The target was a histidine kinase from Rhizobium, possibly a single domain of it: MRQKTLQSTSAPEADTVTDRLVIASRYSECLRRLSRTAERVRHADLATVLMEVARCIDRMRDDIAVNDDGTEVLRRAARLIGTVERLVDREAKTSFLH

The starting binder was an antibody Fv: VH: EVQLVQSGAEVKKPGASVKVSCKASGYTFTDYFMHWVRQAPGQGLEWIGGINPDSGFTKYRRKFQGRVTMTADTSTSTVYMELSSLRSEDTAVYYCTRNIPLGLFLYLGYWGQGTLVTVSS VL: DVQVTQSPSSLSASVGDRVTITCRSSQSNISIQIYDFVSWYLHKPGKAPQLLIYGASSRASGVPDRFSGSGSGTDFTLTISSLQPEDFATYYCLQEFLFTGTFGQGTKVEIK

Folding the sequences together gives this model.
Amino acid sequence: MRQKTLQSTSAPEADTVTDRLVIASRYSECLRRLSRTAERVRHADLATVLMEVARCIDRMRDDIAVNDDGTEVLRRAARLIGTVERLVDREAKTSFLH
Amino acid sequence: EVQLVQSGAEVKKPGASVKVSCKASGYTFTDYFMHWVRQAPGQGLEWIGGINPDSGFTKYRRKFQGRVTMTADTSTSTVYMELSSLRSEDTAVYYCTRNIPLGLFLYLGYWGQGTLVTVSS
Amino acid sequence: DVQVTQSPSSLSASVGDRVTITCRSSQSNISIQIYDFVSWYLHKPGKAPQLLIYGASSRASGVPDRFSGSGSGTDFTLTISSLQPEDFATYYCLQEFLFTGTFGQGTKVEIK
């Protein structure tokens, strides 16, 4: 069972570390998928940026998991993902047939 | 302790180029983006661009695209910003600046001392 | 590129006053909401800028609790609850989207 985050100032528990590792990996995978979709809808600059964010999350994965500030990094990444998903979905809906 | 030490003041003529260096110490150089911000006399702060020393990824403000090049030398822990086709409007103090820890985004917590670049005849 | 406007451009205040500065982005032609990617800086002549607030509302290390940030969407606010002599400076917001940063034009806080 996951703990609620209450802005702890101490080292996170092992379950919290594991949860952050899983979430960071899922966000990185999602960003890489969004990067490929952005390339397909001809947003090459966006695709390059999304890949770089995914790469940064992968590099920071262990640090995100063990530091209290890691929750904020994941929250901000989640907001980026949601924003980009809405952009990509709108572009996909307005893309030309054929 | 994080330190960013920049190269000294430069005086240039219009049309020339300038290359400002920023030597980093006190942290793992390839773990953080380095950004450049300038302030012209009587003006506000202006972000120029940034570089990820690990991947070589760069992003520049559109008005500088084509005139600015940022590079990183991991062997000396030094970032360079080169600005070409200088104009008098490029007269400014140029800062290198680094993100705070776990900063995926532009949260500029560490700053160099600034480098004055003067463009005049 | 996103345009960012601060209000006011300048203000005069006394020690002990509550000061509020706003930062608004021009997002009318984009429906992306990236609004937690805002930071606030203090800048005094002859010194490098100092990070005060990141992530719209998080105080940077060593920043006094009289500084607070809030907001969402396109509108963000820096508040100084009780202005101190060392707080007379120019304040900037920085809004970021996908590694591209835009500073507001600045707000100069002067002693009355």
């Amino acid at each position: 069972m996951r703990q609620k985050t209450l802005q702890s100032t101490s080292a996170p528990e092992a379950d919290t570390v594991t949860d952050r590792l899983v979430i960071a990996s899922r966000y990185s995978e999602c960003l890489r998928r969004l990067s490929r979709t952005a390339e397909r809808v001809r947003h090459a600059d966006l695709a390059t940026v999304l890949m770089e964010v995914a790469r940064c999350i992968d590099r920071m994965r262990d640090d995100i998991a063990v530091n209290d500030d890691g929750t904020e990094v994941l929250r901000r990444a989640a907001r980026l993902i949601g924003t980009v998903e809405r952009l990509v979905d709108r572009e996909a809906k307005t893309s030309f047939l054929h | 302790e994080v330190q960013l030490v920049q190269s000294g003041a430069e005086v240039k003529k219009p049309g020339a180029s300038v290359k400002v260096s920023c030597k980093a110490s006190g942290y793992t150089f390839t773990d953080y983006f380095m950004h450049w911000v300038r302030q012209a006399p009587g003006q506000g702060l202006e972000w120029i661009g940034g570089i990820n020393p690990d991947s070589g990824f760069t992003k520049y403000r559109r008005k500088f695209q084509g005139r600015v090049t940022m590079t990183a030398d991991t062997s000396t822990s030094t970032v360079y910003m080169e600005l070409s086709s200088l104009r008098s409007e490029d007269t400014a103090v140029y800062y290198c600046t680094r993100n705070i820890p776990l900063g995926l985004f532009l949260y500029l917590g560490y700053w160099g001392q600034g480098t004055l670049v003067t463009v005049s005849s | 590129d996103v345009q960012v406007t601060q209000s006011p451009s300048s203000l005069s205040a006394s020690v002990g006053d509550r000061v509020t500065i706003t930062c608004r982005s021009s997002q009318s032609n984009i429906s992306i909401q990236i609004y937690d990617f805002v930071s606030w800086y203090l800048h005094k002549p002859g010194k490098a800028p100092q990070l005060l607030i990141y992530g719209a509302s998080s105080r940077a290390s060593g920043v006094p609790d009289r500084f607070s940030g809030s907001g969402s969407g396109t509108d963000f606010t820096l508040t100084i609850s009780s202005l101190q002599p060392e707080d007379f400076a120019t304040y900037y917001c920085l809004q970021e989207f996908l590694f591209t940063g835009t500073f507001g034009q600045g707000t100069k806080v002067e002693i009355k």

The site was mostly helical. Nonpolar residues such as V49, V53, C56, M60, V73 and L87 lay among acidic groups (E52, D63, D69, E72) and arginines (R59, R75, R76, R79, R90). Target residues carry no prefix, while H: and L: mark the binder's heavy and light chains, each numbered sequentially rather than by an antibody scheme. All structures and effects on binding were computed, and none was measured. Each step altered the baseline, the best design up to that point.

The first step, L:F37W in CDR-L1, left predicted binding about the same. The phenylalanine had rested against R76. The larger indole also reached L80, but L:I32 lost touch with L87, which may have offset the gain. The change was not kept.

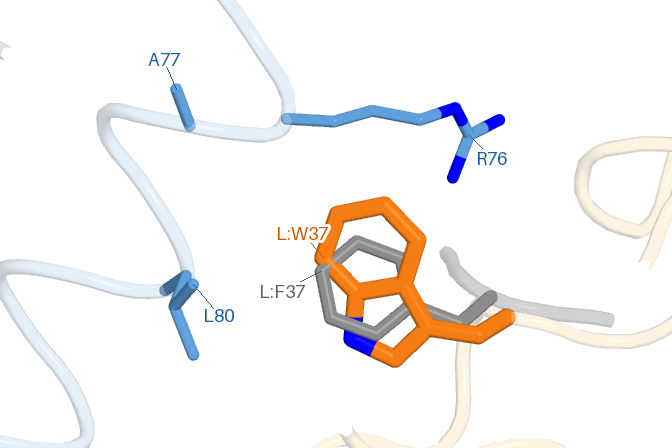
L:F37W beside R76, A77 and L80, with the old side chain gray, the new one orange and target residues blue. The close-ups each come from a single predicted structure, whose polar contacts are dashed; the discussion ignores those that don't recur across predictions.

Together, H:N52T, H:S55H and H:F57H in CDR-H2 were predicted to diminish binding greatly. H:N52 and H:S55 had been hydrogen-bonded to E52, while H:F57 lay against T48 and E52. The variant could not be placed reliably on the target and was dropped. Disturbing the groups around E52 was a plausible cause, though no single change could be blamed.

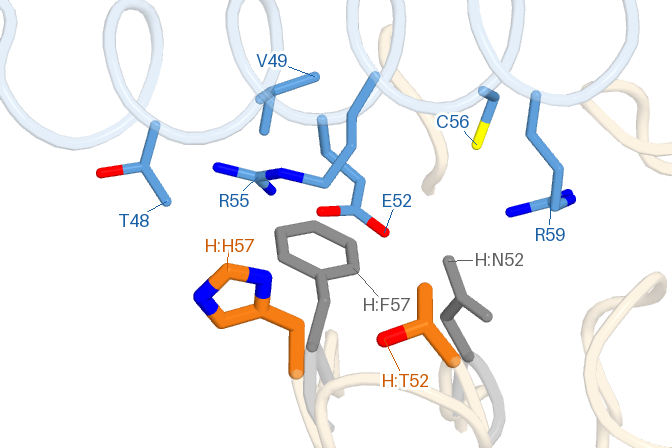
H:F57H and H:N52T, overlaid on the baseline pose near T48, V49, E52 and R55.

With L:F99N in CDR-L3, predicted binding was much weaker. The ring had covered V49, E52 and V53, and no dependable binding geometry emerged without it. A small polar amide was probably a poor substitute against the valines, and the phenylalanine stayed.

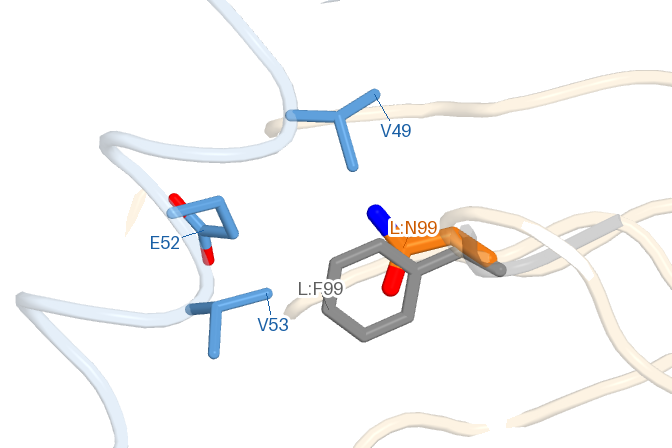
L:F99N, superimposed on the baseline pose beside V49, E52 and V53.

The combination of H:T30V, H:F57K and H:F105D also weakened predicted binding sharply. H:T30 had only grazed R59, whereas H:F57 had lain against T48 and E52, and H:F105 against R76. The new charges might have seemed complementary to E52 and R76, but the modelled complex was too uncertain to show any pairing. Lost aromatic surface may have outweighed any attraction, and the baseline stood.

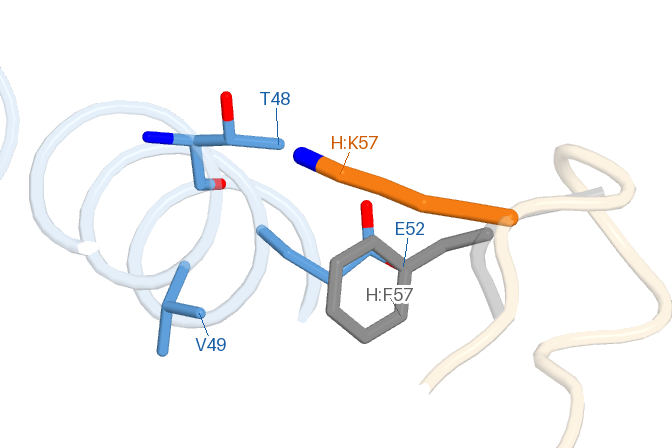
H:F57K, laid onto the baseline pose near T48, V49 and E52.

H:L102G in CDR-H3 was predicted to diminish binding severely. The leucine had nestled among D63, N67, D69 and V73, while the glycine variant had no trustworthy placement and was discarded. Removing the side chain presumably left that space empty and may have loosened the loop.

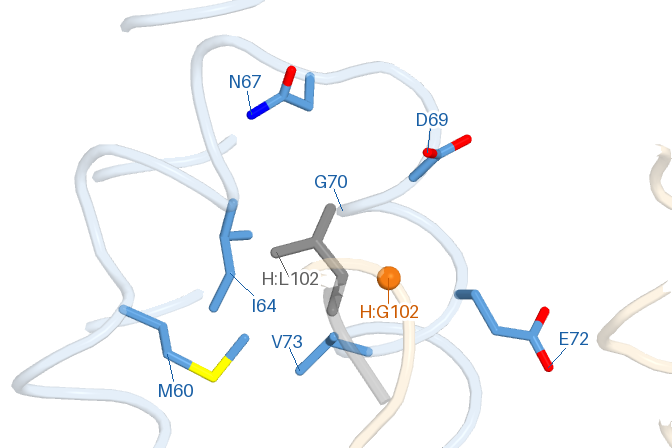
H:L102G, shown with M60, I64, N67, D69 and V73.

Predicted binding was stronger after L:F37E. Like the phenylalanine, the glutamate lay against R76, but it added a salt bridge, while the contact between L:I32 and L87 disappeared. Since tryptophan had made little difference here, charge appeared more useful than ring size beside this arginine. The variant became the baseline.

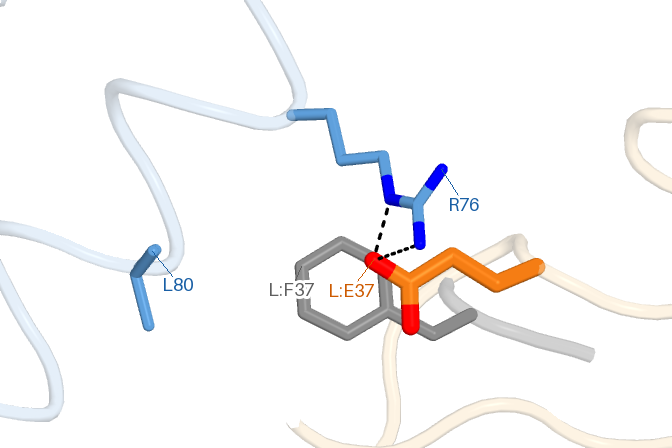
L:F37E next to R76 and L80.

H:L104Q in CDR-H3 had little effect on predicted binding. In the current baseline the leucine touched M60 and V73, whereas the glutamine met C56. Elsewhere, L:I34 reached L80 and L:Y54 formed a hydrogen bond to D69, but the bridge from L:E37 to R76 was lost. These shifts may have cancelled out, and the leucine was retained.

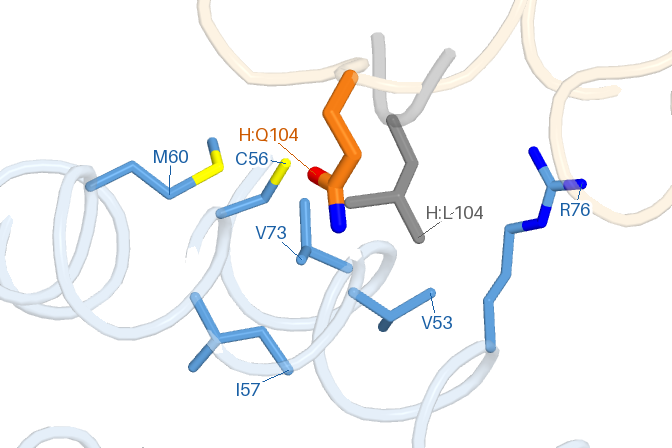
H:L104Q among V53, C56, M60 and V73.

The joint changes L:I30Y, L:Y35E and L:Y54R were predicted to boost binding. L:I30 had lacked a steady partner, but the tyrosine lay against L46 and L87 and made a backbone hydrogen bond with R90. L:Y35E gave up packing against R79 and L80 for a marginal contact with R79. In the framework, L:Y54 had merely brushed D69, while the arginine formed salt bridges with D69 and E72.

Nearby, L:I32 regained L87 and L:S31 gained a backbone hydrogen bond with R90, although L:E37 let go of R76. The added packing and charge pairing were both plausible contributors, but their shares could not be separated. All three changes entered the baseline.

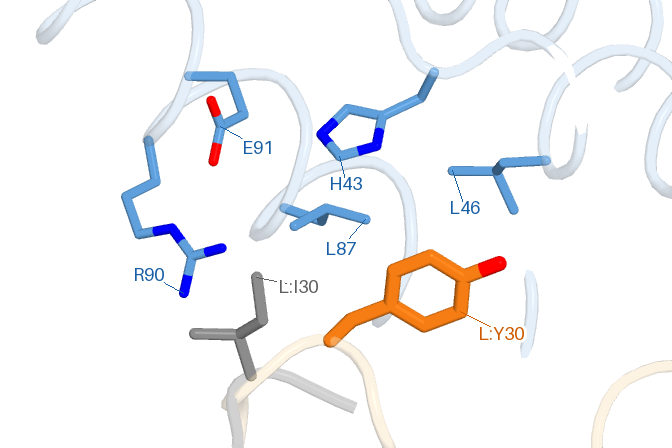
L:I30Y, shown with H43, L46, L87 and R90.

H:F33E in CDR-H1 made predicted binding far weaker. The ring had rested on C56, which the glutamate hardly reached. The binder shifted, separating H:D31 and H:D54 from contacts they had made with R59, and H:L104 from C56. The phenylalanine seemed to support its neighbours' positions, and a carboxylate near E52 may also have been repelled. The change was rejected.

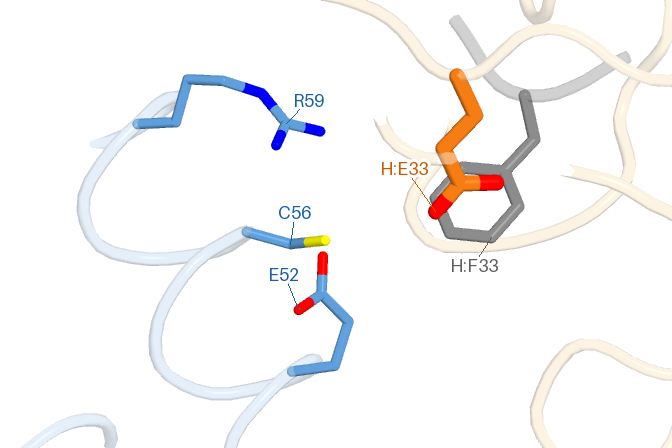
H:F33E near E52, C56 and R59.

With H:L102Y, L:N29L and L:D36S, predicted binding grew stronger. H:L102 had touched D63, I64, N67 and D69. The tyrosine lay against M60, D63, D69 and V73 and was hydrogen-bonded to the backbone of D63, suiting a patch with both polar and nonpolar character. Neither light-chain position had a steady contact just before or after the step.

Elsewhere, H:L104 gained V53, H:F105 gained E72, L:Y30 exchanged L87 for D45, and L:S31 lost its backbone bond with R90. The contacts pointed toward the new tyrosine, but it was never tested alone. All three changes were carried forward.

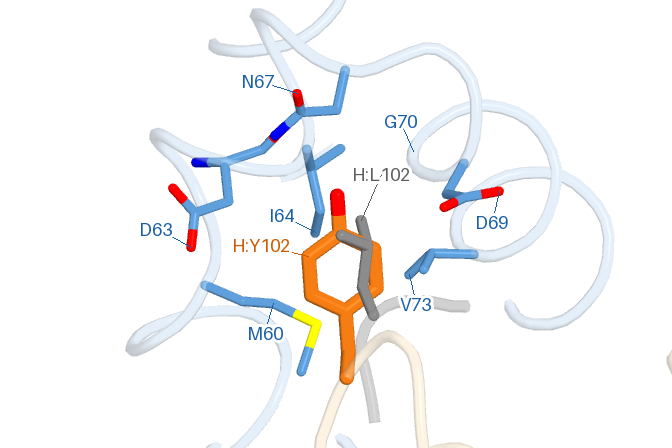
H:L102Y among M60, D63, D69 and V73.

H:L104W, H:F105W and L:I32S together were predicted to diminish binding. The larger rings found no new partners: H:W104 kept V53 and V73 but lost C56, and H:W105 kept V73 and R76 but lost E72. The serine gave up the isoleucine's hold on T83 and L87. New hydrogen bonds from L:Y30 to H43 and from the backbone of L:Q33 to T83 apparently did not compensate. Excess bulk, lost nonpolar contact or both could have been responsible, and the baseline was unchanged.

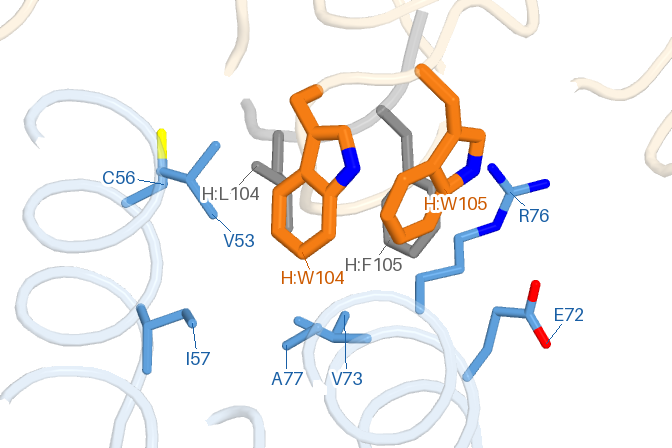
H:L104W and H:F105W beside V53, C56, E72, V73 and R76.

Predicted binding fell steeply with H:F57L, H:P101A and L:I32V. Each smaller side chain covered less of the target. H:L57 kept E52 but lost T48 and V49, H:A101 lost D69, and L:V32 kept L87 but lost T83. The hydrogen bond from H:Y102 to D63 also disappeared. Nonpolar character without the original reach seemed insufficient, and none of the changes was kept.

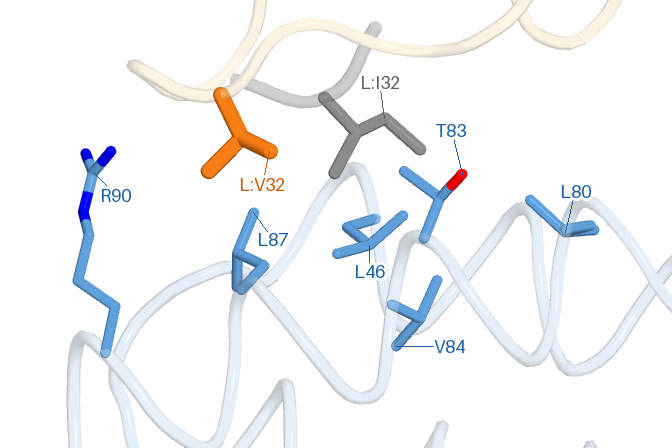
L:I32V, shown with L80, T83, V84 and L87.

On its own, H:F57E was predicted to diminish binding greatly. The phenylalanine had spanned T48, V49 and E52, and the variant could not be positioned with any certainty. Glutamate may have been repelled by E52, but loss of the phenyl ring offered an explanation that also fitted the earlier histidine, lysine and leucine variants. H:F57 remained.

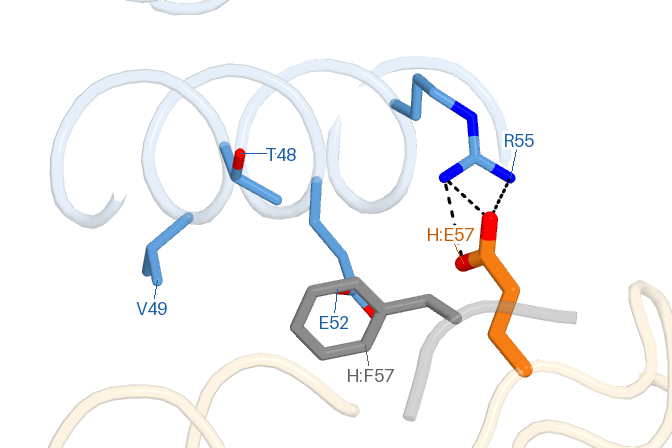
H:F57E, overlaid on the baseline pose beside T48, V49, E52 and R55.

Combining H:F57Y, L:E37F and L:F99P gave much weaker predicted binding. In the baseline, H:F57 covered T48, V49 and E52, L:E37 paired with R75 despite lying near the like-charged E72, and L:F99 covered V49, E52, V53 and C56. The variant yielded no reliable complex and was set aside. Given the result of L:F99N, losing that ring was a likely contributor, so tyrosine at H:57 could not be judged separately.

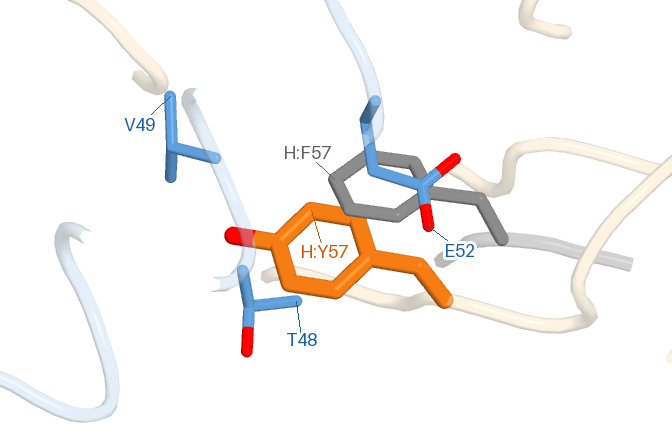
H:F57Y, superimposed on the baseline pose near T48, V49 and E52.

After H:T30N, L:I32S and L:S58K, predicted binding was weaker. The threonine's hydrogen bonds to R59 gave way to a glancing contact, and L:S32 again failed to hold T83 and L87. In CDR-L2, the lysine formed a salt bridge with D69 from a previously unengaged position, but H:P101, H:F105 and H:Y107 lost interactions with D69, E72 and R76, respectively. The losses seemed to outweigh the new bridge and the fresh contacts of L:Q33 and L:I34 with T83, and the baseline held.

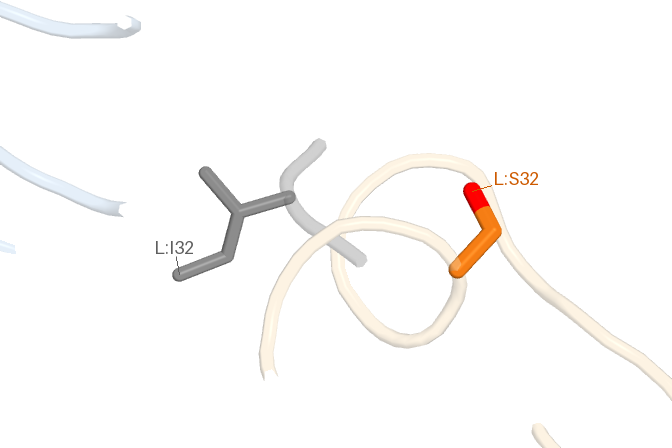
L:I32S, with the old binder laid onto the new pose.

The best design overall carried H:L102Y, L:N29L, L:I30Y, L:Y35E, L:D36S, L:F37E and L:Y54R. Its interface was modelled with confidence, and its predicted binding was far stronger than that of the starting Fv.

Its sequence was: VH: EVQLVQSGAEVKKPGASVKVSCKASGYTFTDYFMHWVRQAPGQGLEWIGGINPDSGFTKYRRKFQGRVTMTADTSTSTVYMELSSLRSEDTAVYYCTRNIPYGLFLYLGYWGQGTLVTVSS VL: DVQVTQSPSSLSASVGDRVTITCRSSQSLYSIQIESEVSWYLHKPGKAPQLLIRGASSRASGVPDRFSGSGSGTDFTLTISSLQPEDFATYYCLQEFLFTGTFGQGTKVEIK

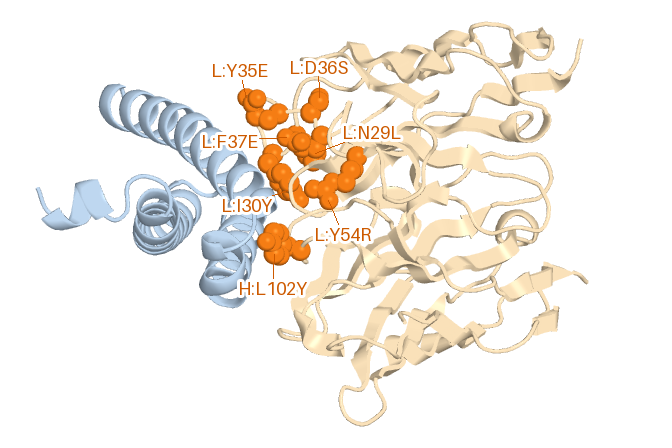
The whole final complex, with the target pale blue, the binder pale orange and side chains that differ from the start as orange spheres.

For this target, the predictions favored phenylalanines at H:33, H:57 and L:99 over the stretch from T48 to C56, where a single polar replacement of any of them was very costly. They favored a substantial side chain at H:102, with tyrosine in the best design reaching both M60 and the backbone of D63. Grouped changes gave less direct support to L:Y30 near L46, L:I32 against T83 and L87, and small hydrogen-bonding residues at H:30 for R59 and at H:52 and H:55 for E52.

Around this packing, the favored charges complemented the target: glutamate at L:37 and, less certainly, L:35 toward R75, R76 and R79, and arginine at L:54, also tested only in combination, toward D69 and E72. The predictions argued against trading the rings at H:33, H:57 or L:99 for polar groups or stripping H:102 to glycine, and against combinations that shortened L:I32 or put tryptophan at both H:104 and H:105.